# Editing a nanobody against a bacterial copper chaperone

Target, a copper chaperone from a Crocinitomicaceae bacterium (possibly one domain of it): MENSHVIVLKTDIESEHMLRPLSSLFENHKSIGDWSVDLEDRDKVLRVVATTQLNELAVIRLLAKNGFQAEDLMPEN

Starting nanobody: QVQLQESGGGLVQAGGSLRLSCAASGSIDRIFVMGWYRQAPGKQRELVAHSWRAGATEYADSVKGRFTISRDNAKNTVYLQMNSLKPEDTAVYYCNANSVNRRGEINEYWGQGTQVTVSS

The predicted pose of the binder on its target:
């Protein structure tokens, strides 16, 4: 895909009810093509597929404004 | 790996309509975008439309207002409704899909292509 890239973050998103506010932030966002949270993962990993110019720091800041902590998990090896 | 199964191509008169379908199967990775590209003889393959899993869509300028892409995420299937077809829409249409795994690695898949021919 042309300019898409994947942002992978460790988060404190602990439960499914917390996904509702995330959906409000992310769905139909012009710079977010897809997103998912692995709630069964110890690190509660958020994966965001960015379409163009959205960067990792912008996602971290957006989450912080909404009460979630996130940090860079890359490289995930 | 992912297999893309296309249908709906054919011959149609100018002004007519066709609907293309493409179903993805065989992948456990998350397919985050599906779409259509086309290639006319002697030309480079070009984007027609994308449908992103989160809801965004993109269209080539030449098809805006005439073509509509839609997606059924539960079935990993994308549709392209092509209305008001013109002879310049004649091409092989290829389904395209991209997946992402847990490590953030992206893989790209292509269908075999389906011929669309628009006669004047």
């Amino acid at each position: 895909m042309e300019n898409s890239h994947v942002i992978v973050l460790k988060t404190d998103i602990e439960s499914e009810h917390m996904l509702r506010p995330l959906s409000s932030l992310f769905e139909n966002h012009k710079s977010i093509g897809d997103w998912s949270v692995d709630l069964e993962d110890r690190d509660k990993v958020l994966r965001v597929v960015a379409t163009t110019q959205l960067n990792e720091l912008a996602v971290i800041r957006l989450l912080a404004k909404n009460g979630f902590q996130a940090e860079d998990l890359m490289p995930e090896n | 790996q992912v297999q893309l199964q296309e249908s709906g191509g054919g011959l149609v008169q100018a002004g007519g309509s066709l609907r293309l379908s493409c179903a993805a199967s065989g992948s456990i990775d998350r397919i985050f975008v599906m779409g259509w590209y086309r290639q006319a003889p002697g030309k480079q393959r070009e984007l027609v439309a994308h449908s992103w899993r989160a809801g965004a869509t993109e269209y080539a300028d030449s098809v805006k207002g005439r073509f509509t892409i839609s997606r059924d995420n539960a079935k990993n299937t994308v549709y392209l409704q092509m209305n008001s077809l013109k002879p310049e829409d004649t091409a092989v249409y290829y389904c395209n899909a991209n997946s992402v795994n847990r490590r953030g690695e992206i893989n790209e898949y292509w269908g075999q292509g389906t011929q669309v021919t628009v006669s004047s």

The site takes in the target's N-terminus and first strand, the loop and strand running from F26 to W35, and the stretch from R47 to T52. Numbering is sequential along each chain, not by an antibody scheme. All structures and changes in binding here are computed, and none has been measured.

Each step makes one edit to the parent, meaning the best design so far. The starting nanobody has no reliable docked position, so we begin without contacts to read.

## 1. R53K

In CDR2, R53K trades the guanidinium for an amine of the same charge. Predicted binding worsens, and we keep arginine. Neither version docks convincingly, so there is no structural explanation to offer.

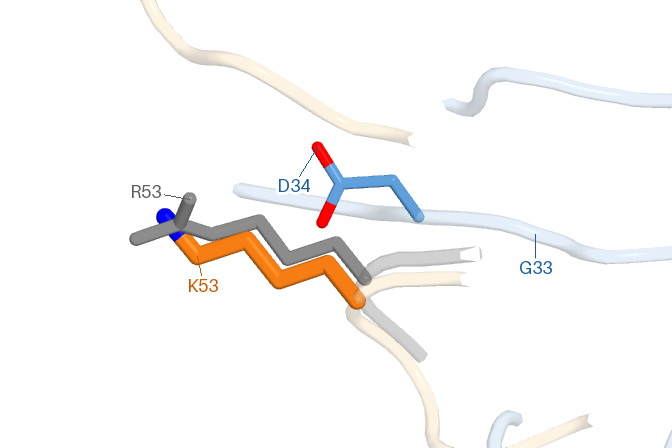
R53K near target G33 and D34, with the old side chain gray, the new one orange and target residues blue. Only one of the repeated predictions is pictured each time, with dashes for its possible hydrogen bonds; only those that persist from model to model count as bonds in the text.

## 2. R30K

R30K makes the same swap in CDR1, again with no known partner. This binder is predicted to bind more weakly than the parent, and its placement stays uncertain. Preserving charge alone may not be enough.

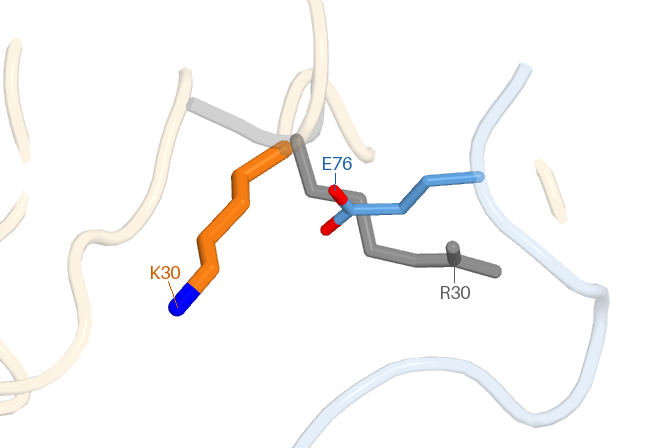
R30K near target E76, with the old binder laid onto the new pose.

## 3. N98Y

With N98Y, a small CDR3 amide with no assignable contacts becomes an aromatic ring. Modelled binding comes out weaker than the parent's. The extra surface brings no settled pose, and asparagine stays.

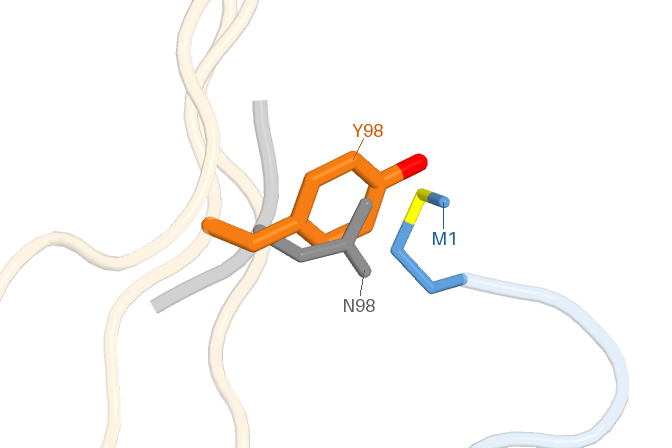
N98Y beside target M1.

## 4. V100W

V100W greatly enlarges another CDR3 residue of the still unplaced parent. Computationally, this binder compares unfavorably and is dropped. With the docking unresolved, we cannot say what the indole meets.

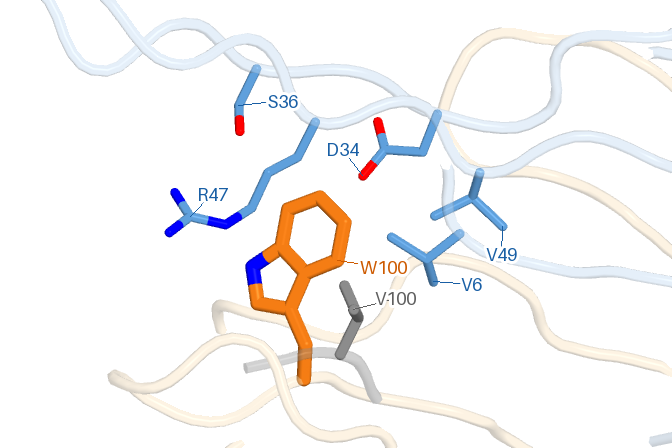
V100W with target V6, D34, R47 and V49.

## 5. H50R

H50R replaces a histidine of unknown contacts at the start of CDR2. It seems to help predicted binding and is carried forward. A credible pose now appears, with R50 lying against target M1. The longer side chain may reach the N-terminus, though one contact hardly explains the whole complex settling.

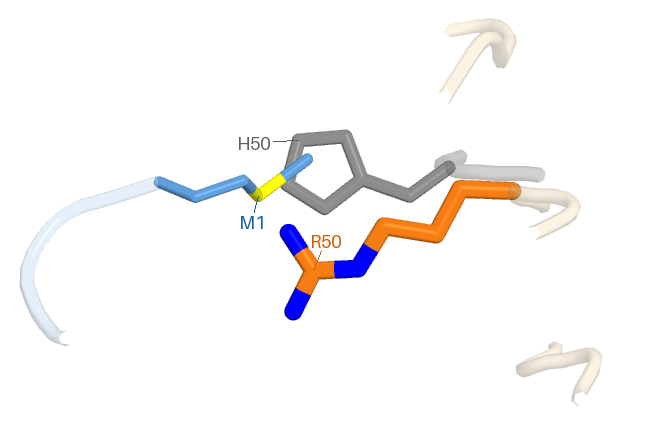
H50R beside target M1.

## 6. N98E

Binder N98 now grazes target M1, and N98E makes it longer and acidic. Predicted binding worsens, and the pose becomes unreliable again. Both replacements tried here are larger than asparagine, so space may be limited, but the contacts do not establish that.

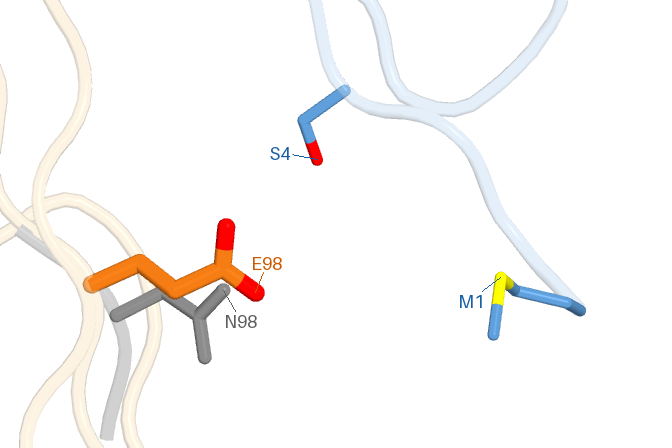
N98E near target M1 and S4.

## 7. G104D

G104D adds a carboxylate in CDR3, where glycine only brushes target V6. This binder is expected to bind more strongly and becomes the parent.

D104 rests on target V6 and forms a salt bridge with target R47. Binder I106 also picks up target H5, while binder W52 loses target T51. The likely gain is the charge pair, which a glycine could not supply.

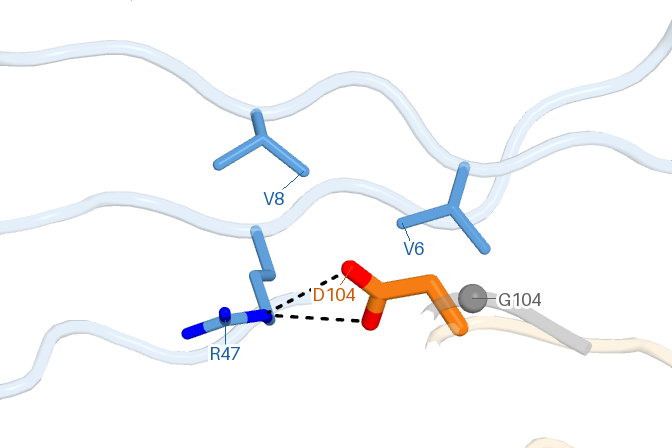
G104D with target V6, V8 and R47.

## 8. F32Y

In CDR1, F32 sits against target S4, D34 and V49. With F32Y, which adds only a hydroxyl, modelled binding comes out far weaker, and no dependable pose remains. The ring probably occupies a close-fitting spot that suits a wholly nonpolar side chain.

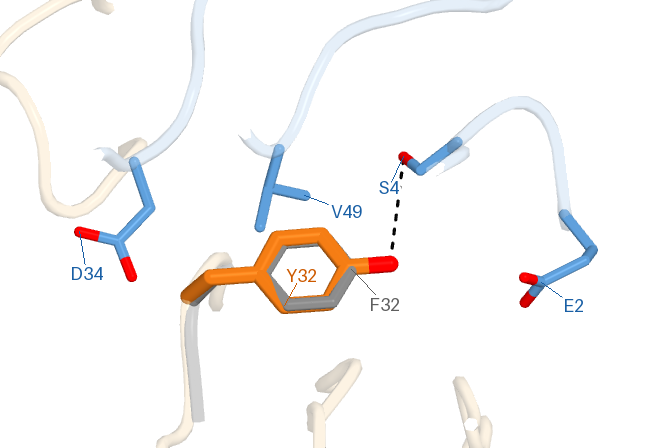
F32Y among target E2, S4, D34 and V49.

## 9. I106P

I106P alters the CDR3 residue that lies along target S4, H5 and V6. Computationally, the variant fares far worse than the parent and cannot be placed reliably. Proline shortens the hydrophobic reach and constrains the backbone, and either could spoil the fit to this strand.

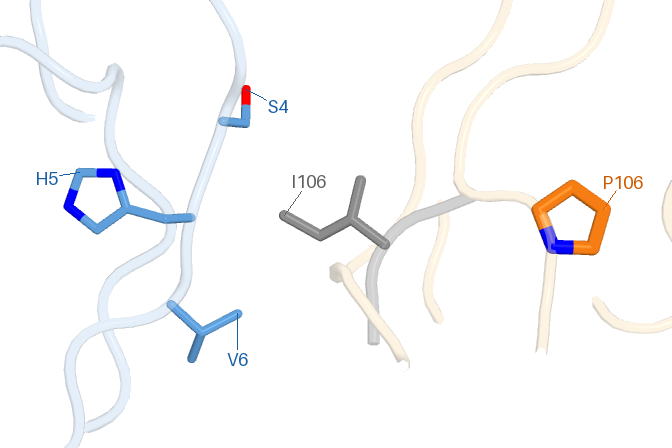
I106P by target S4, H5 and V6, with the variant laid onto the earlier design's pose.

## 10. I106V

I106V removes one carbon from that same isoleucine on target S4, H5 and V6. It seems to hurt predicted binding badly, and the docking is again uncertain. Valine keeps the branching and an ordinary backbone, which points to the full length of isoleucine as important.

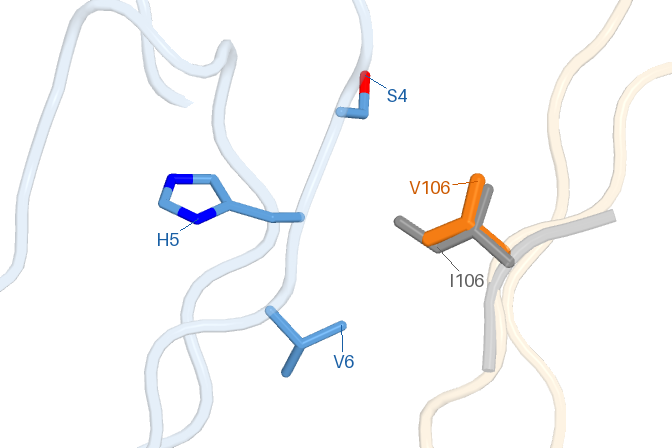
I106V by target S4, H5 and V6.

## 11. G55S

G55S puts a small polar side chain in CDR2, where glycine just reaches target N28. Predicted binding worsens, so the parent stands.

Serine hydrogen-bonds to the backbone of target I32, but binder R53 loses its backbone hydrogen bond to target G33, and binder A54 loses contact with G33 too. The new bond apparently does not repay what the neighbors give up.

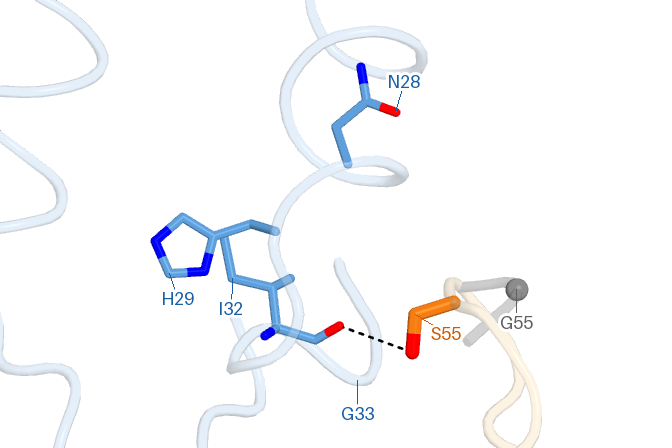
G55S with target N28, H29, I32 and G33.

## 12. A56P

Binder A56 lightly touches target N28 and H29, and A56P locks its backbone into a ring. This binder is predicted to bind more strongly, and we keep the proline.

P56 lies against target K30, while binder A54 gains target E27 and binder D104 nestles closer to target R47. Proline may hold CDR2 in a shape that suits the target's loop.

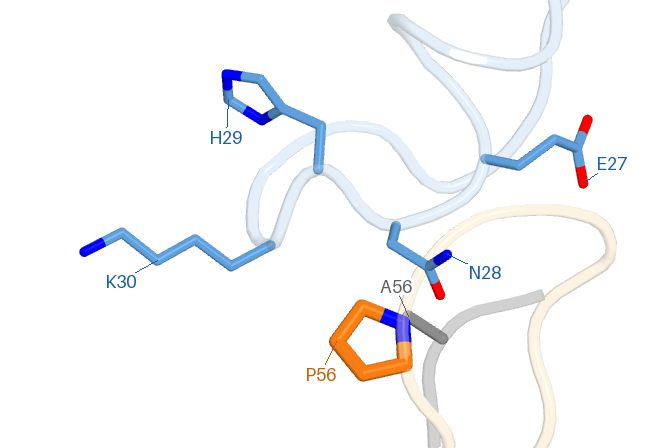
A56P with target E27, N28, H29 and K30.

## 13. G55R

In this parent, G55 makes a backbone-to-backbone hydrogen bond with target E27. With G55R, modelled binding comes out stronger, giving a new parent.

R55 lies across target K30, G33 and T51 and hydrogen-bonds to T51 and the K30 backbone, while its own backbone pairs with that of target I32. Binder W52 regains target T51. Binder A54 leaves target E27 to contact I32 and bond with the N28 backbone, and binder P56 comes off target K30.

Arginine probably succeeds by spanning two target segments, which serine is too short to do, although serine was tried before P56 was present.

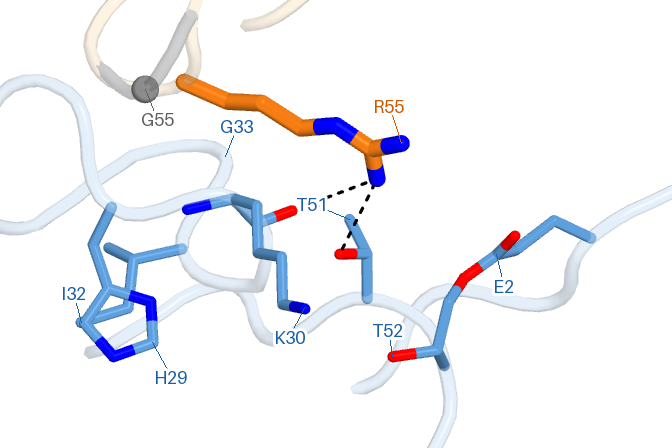
G55R with target K30, I32, G33 and T51.

## 14. R53F

Binder R53 leans on target D34 and shares a backbone hydrogen bond with target G33. R53F makes it aromatic and neutral. Computationally, this binder compares very unfavorably with the parent.

Phenylalanine keeps both interactions, so the contacts do not explain the drop. Losing positive charge beside D34 may contribute, but lysine also fell short in the starting design, hinting at something particular to arginine.

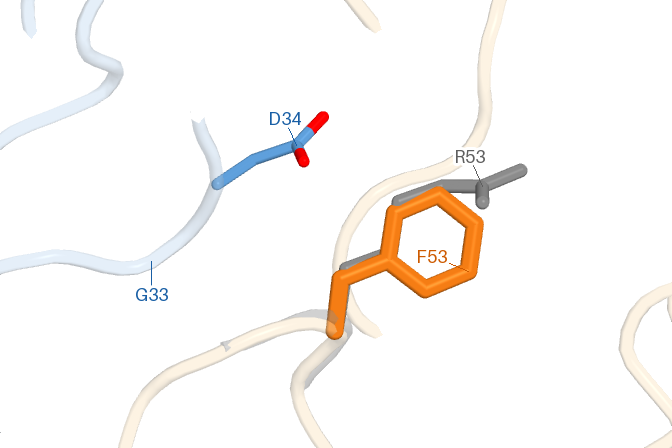
R53F with target G33 and D34.

## 15. W52Q

W52Q replaces the CDR2 indole that covers target G33 and T51. It seems to hurt predicted binding severely, leaving no trustworthy pose. Glycine leaves the target backbone exposed, and a broad flat ring probably covers it much better than a flexible amide.

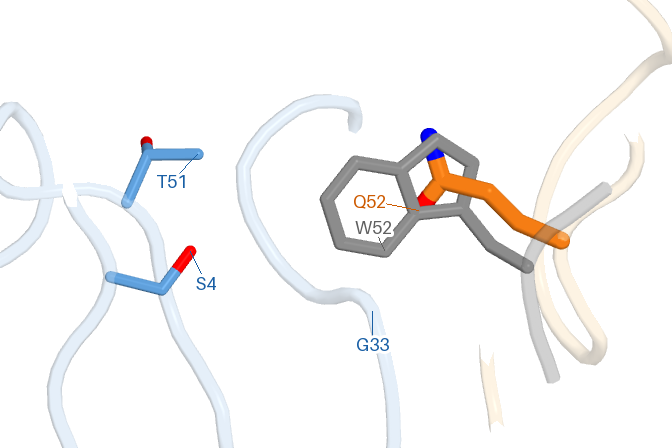
W52Q near target S4, G33 and T51.

## 16. F32N

F32N puts a small amide in place of the ring contacting target S4, D34 and V49. Predicted binding worsens sharply, and the docking becomes unreliable. Taken with tyrosine, this suggests the position is sensitive to both size and polarity.

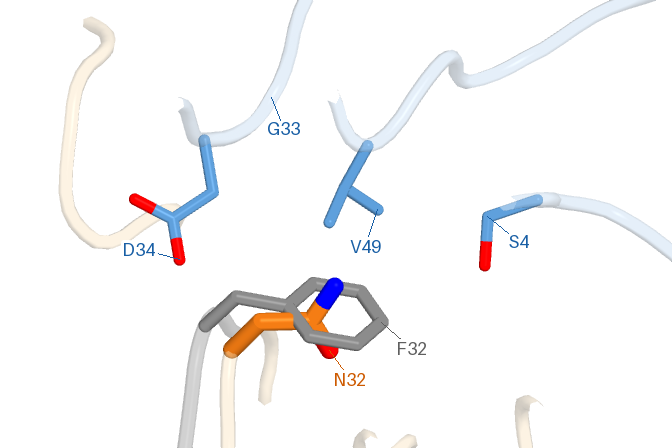
F32N among target S4, G33, D34 and V49.

## 17. I106P

I106P returns, now in a parent carrying R55 and P56, with isoleucine still along target S4, H5 and V6. This binder is expected to bind far more weakly and has no clear pose. The CDR2 gains apparently cannot make up for disturbing this CDR3 contact.

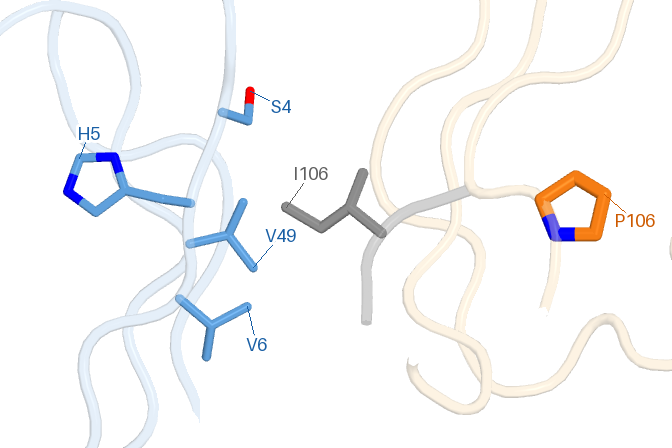
I106P by target S4, H5, V6 and V49, with the variant laid onto the earlier design's pose.

## 18. A54F

Binder A54 touches target I32 and makes backbone hydrogen bonds with target N28 and G33. With A54F, modelled binding comes out far weaker than the parent's.

The ring finds target E27, D34 and W35, but both of those bonds go, as do the backbone bonds from binder R53 to target G33 and binder R55 to target I32. Its bulk probably pries CDR2 away from the target's main chain.

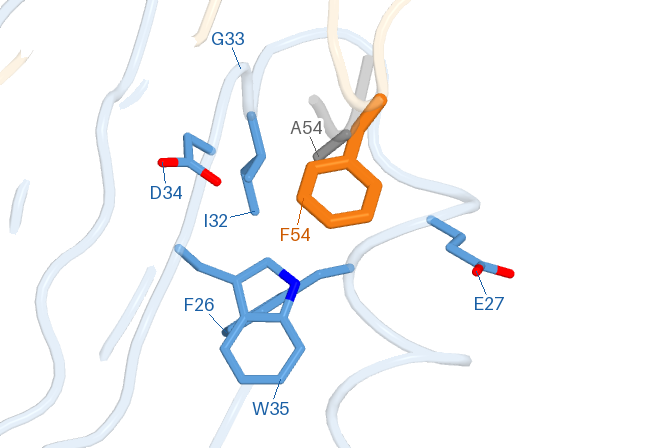
A54F with target E27, I32, G33, D34 and W35.

## The best design and what the target wants

The best design is the one from step 13, carrying H50R, G55R, A56P and G104D. It docks with confidence and is predicted to bind far better than the start.

Its sequence: QVQLQESGGGLVQAGGSLRLSCAASGSIDRIFVMGWYRQAPGKQRELVARSWRARPTEYADSVKGRFTISRDNAKNTVYLQMNSLKPEDTAVYYCNANSVNRRDEINEYWGQGTQVTVSS

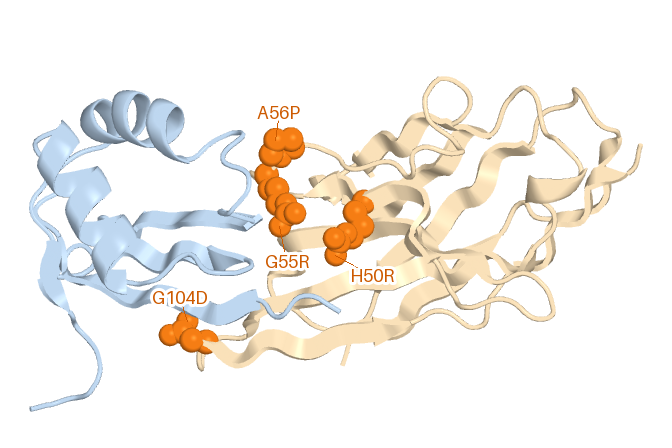
The final complex, with the target pale blue, the binder pale orange and side chains that differ from the start as orange spheres.

The predictions favor a CDR2 that lies close enough to pair its backbone with target N28, I32 and G33. That means a small residue at binder position 54, a long hydrogen-bonding arginine at 55 and a rigid proline at 56, which ends up against target N28. They also favor arginine at 50, although its contact with target M1 does not persist in the final model.

Three hydrophobic binder residues appear to anchor the interface: F32 on target S4, D34 and V49, W52 on target G33 and T51, and I106 along target S4 to V6. Around them, the models prefer complementary charges, with binder D104 pairing with target R47, binder R30 forming a salt bridge with target D34, and binder R53 lying against that same aspartate.

The predictions argue against shrinking the anchors or making them more polar, even by one carbon or one hydroxyl. They also disfavor replacing binder R30 or R53, putting a ring at 54, and accepting new side-chain contacts at the cost of CDR2's backbone hydrogen bonds.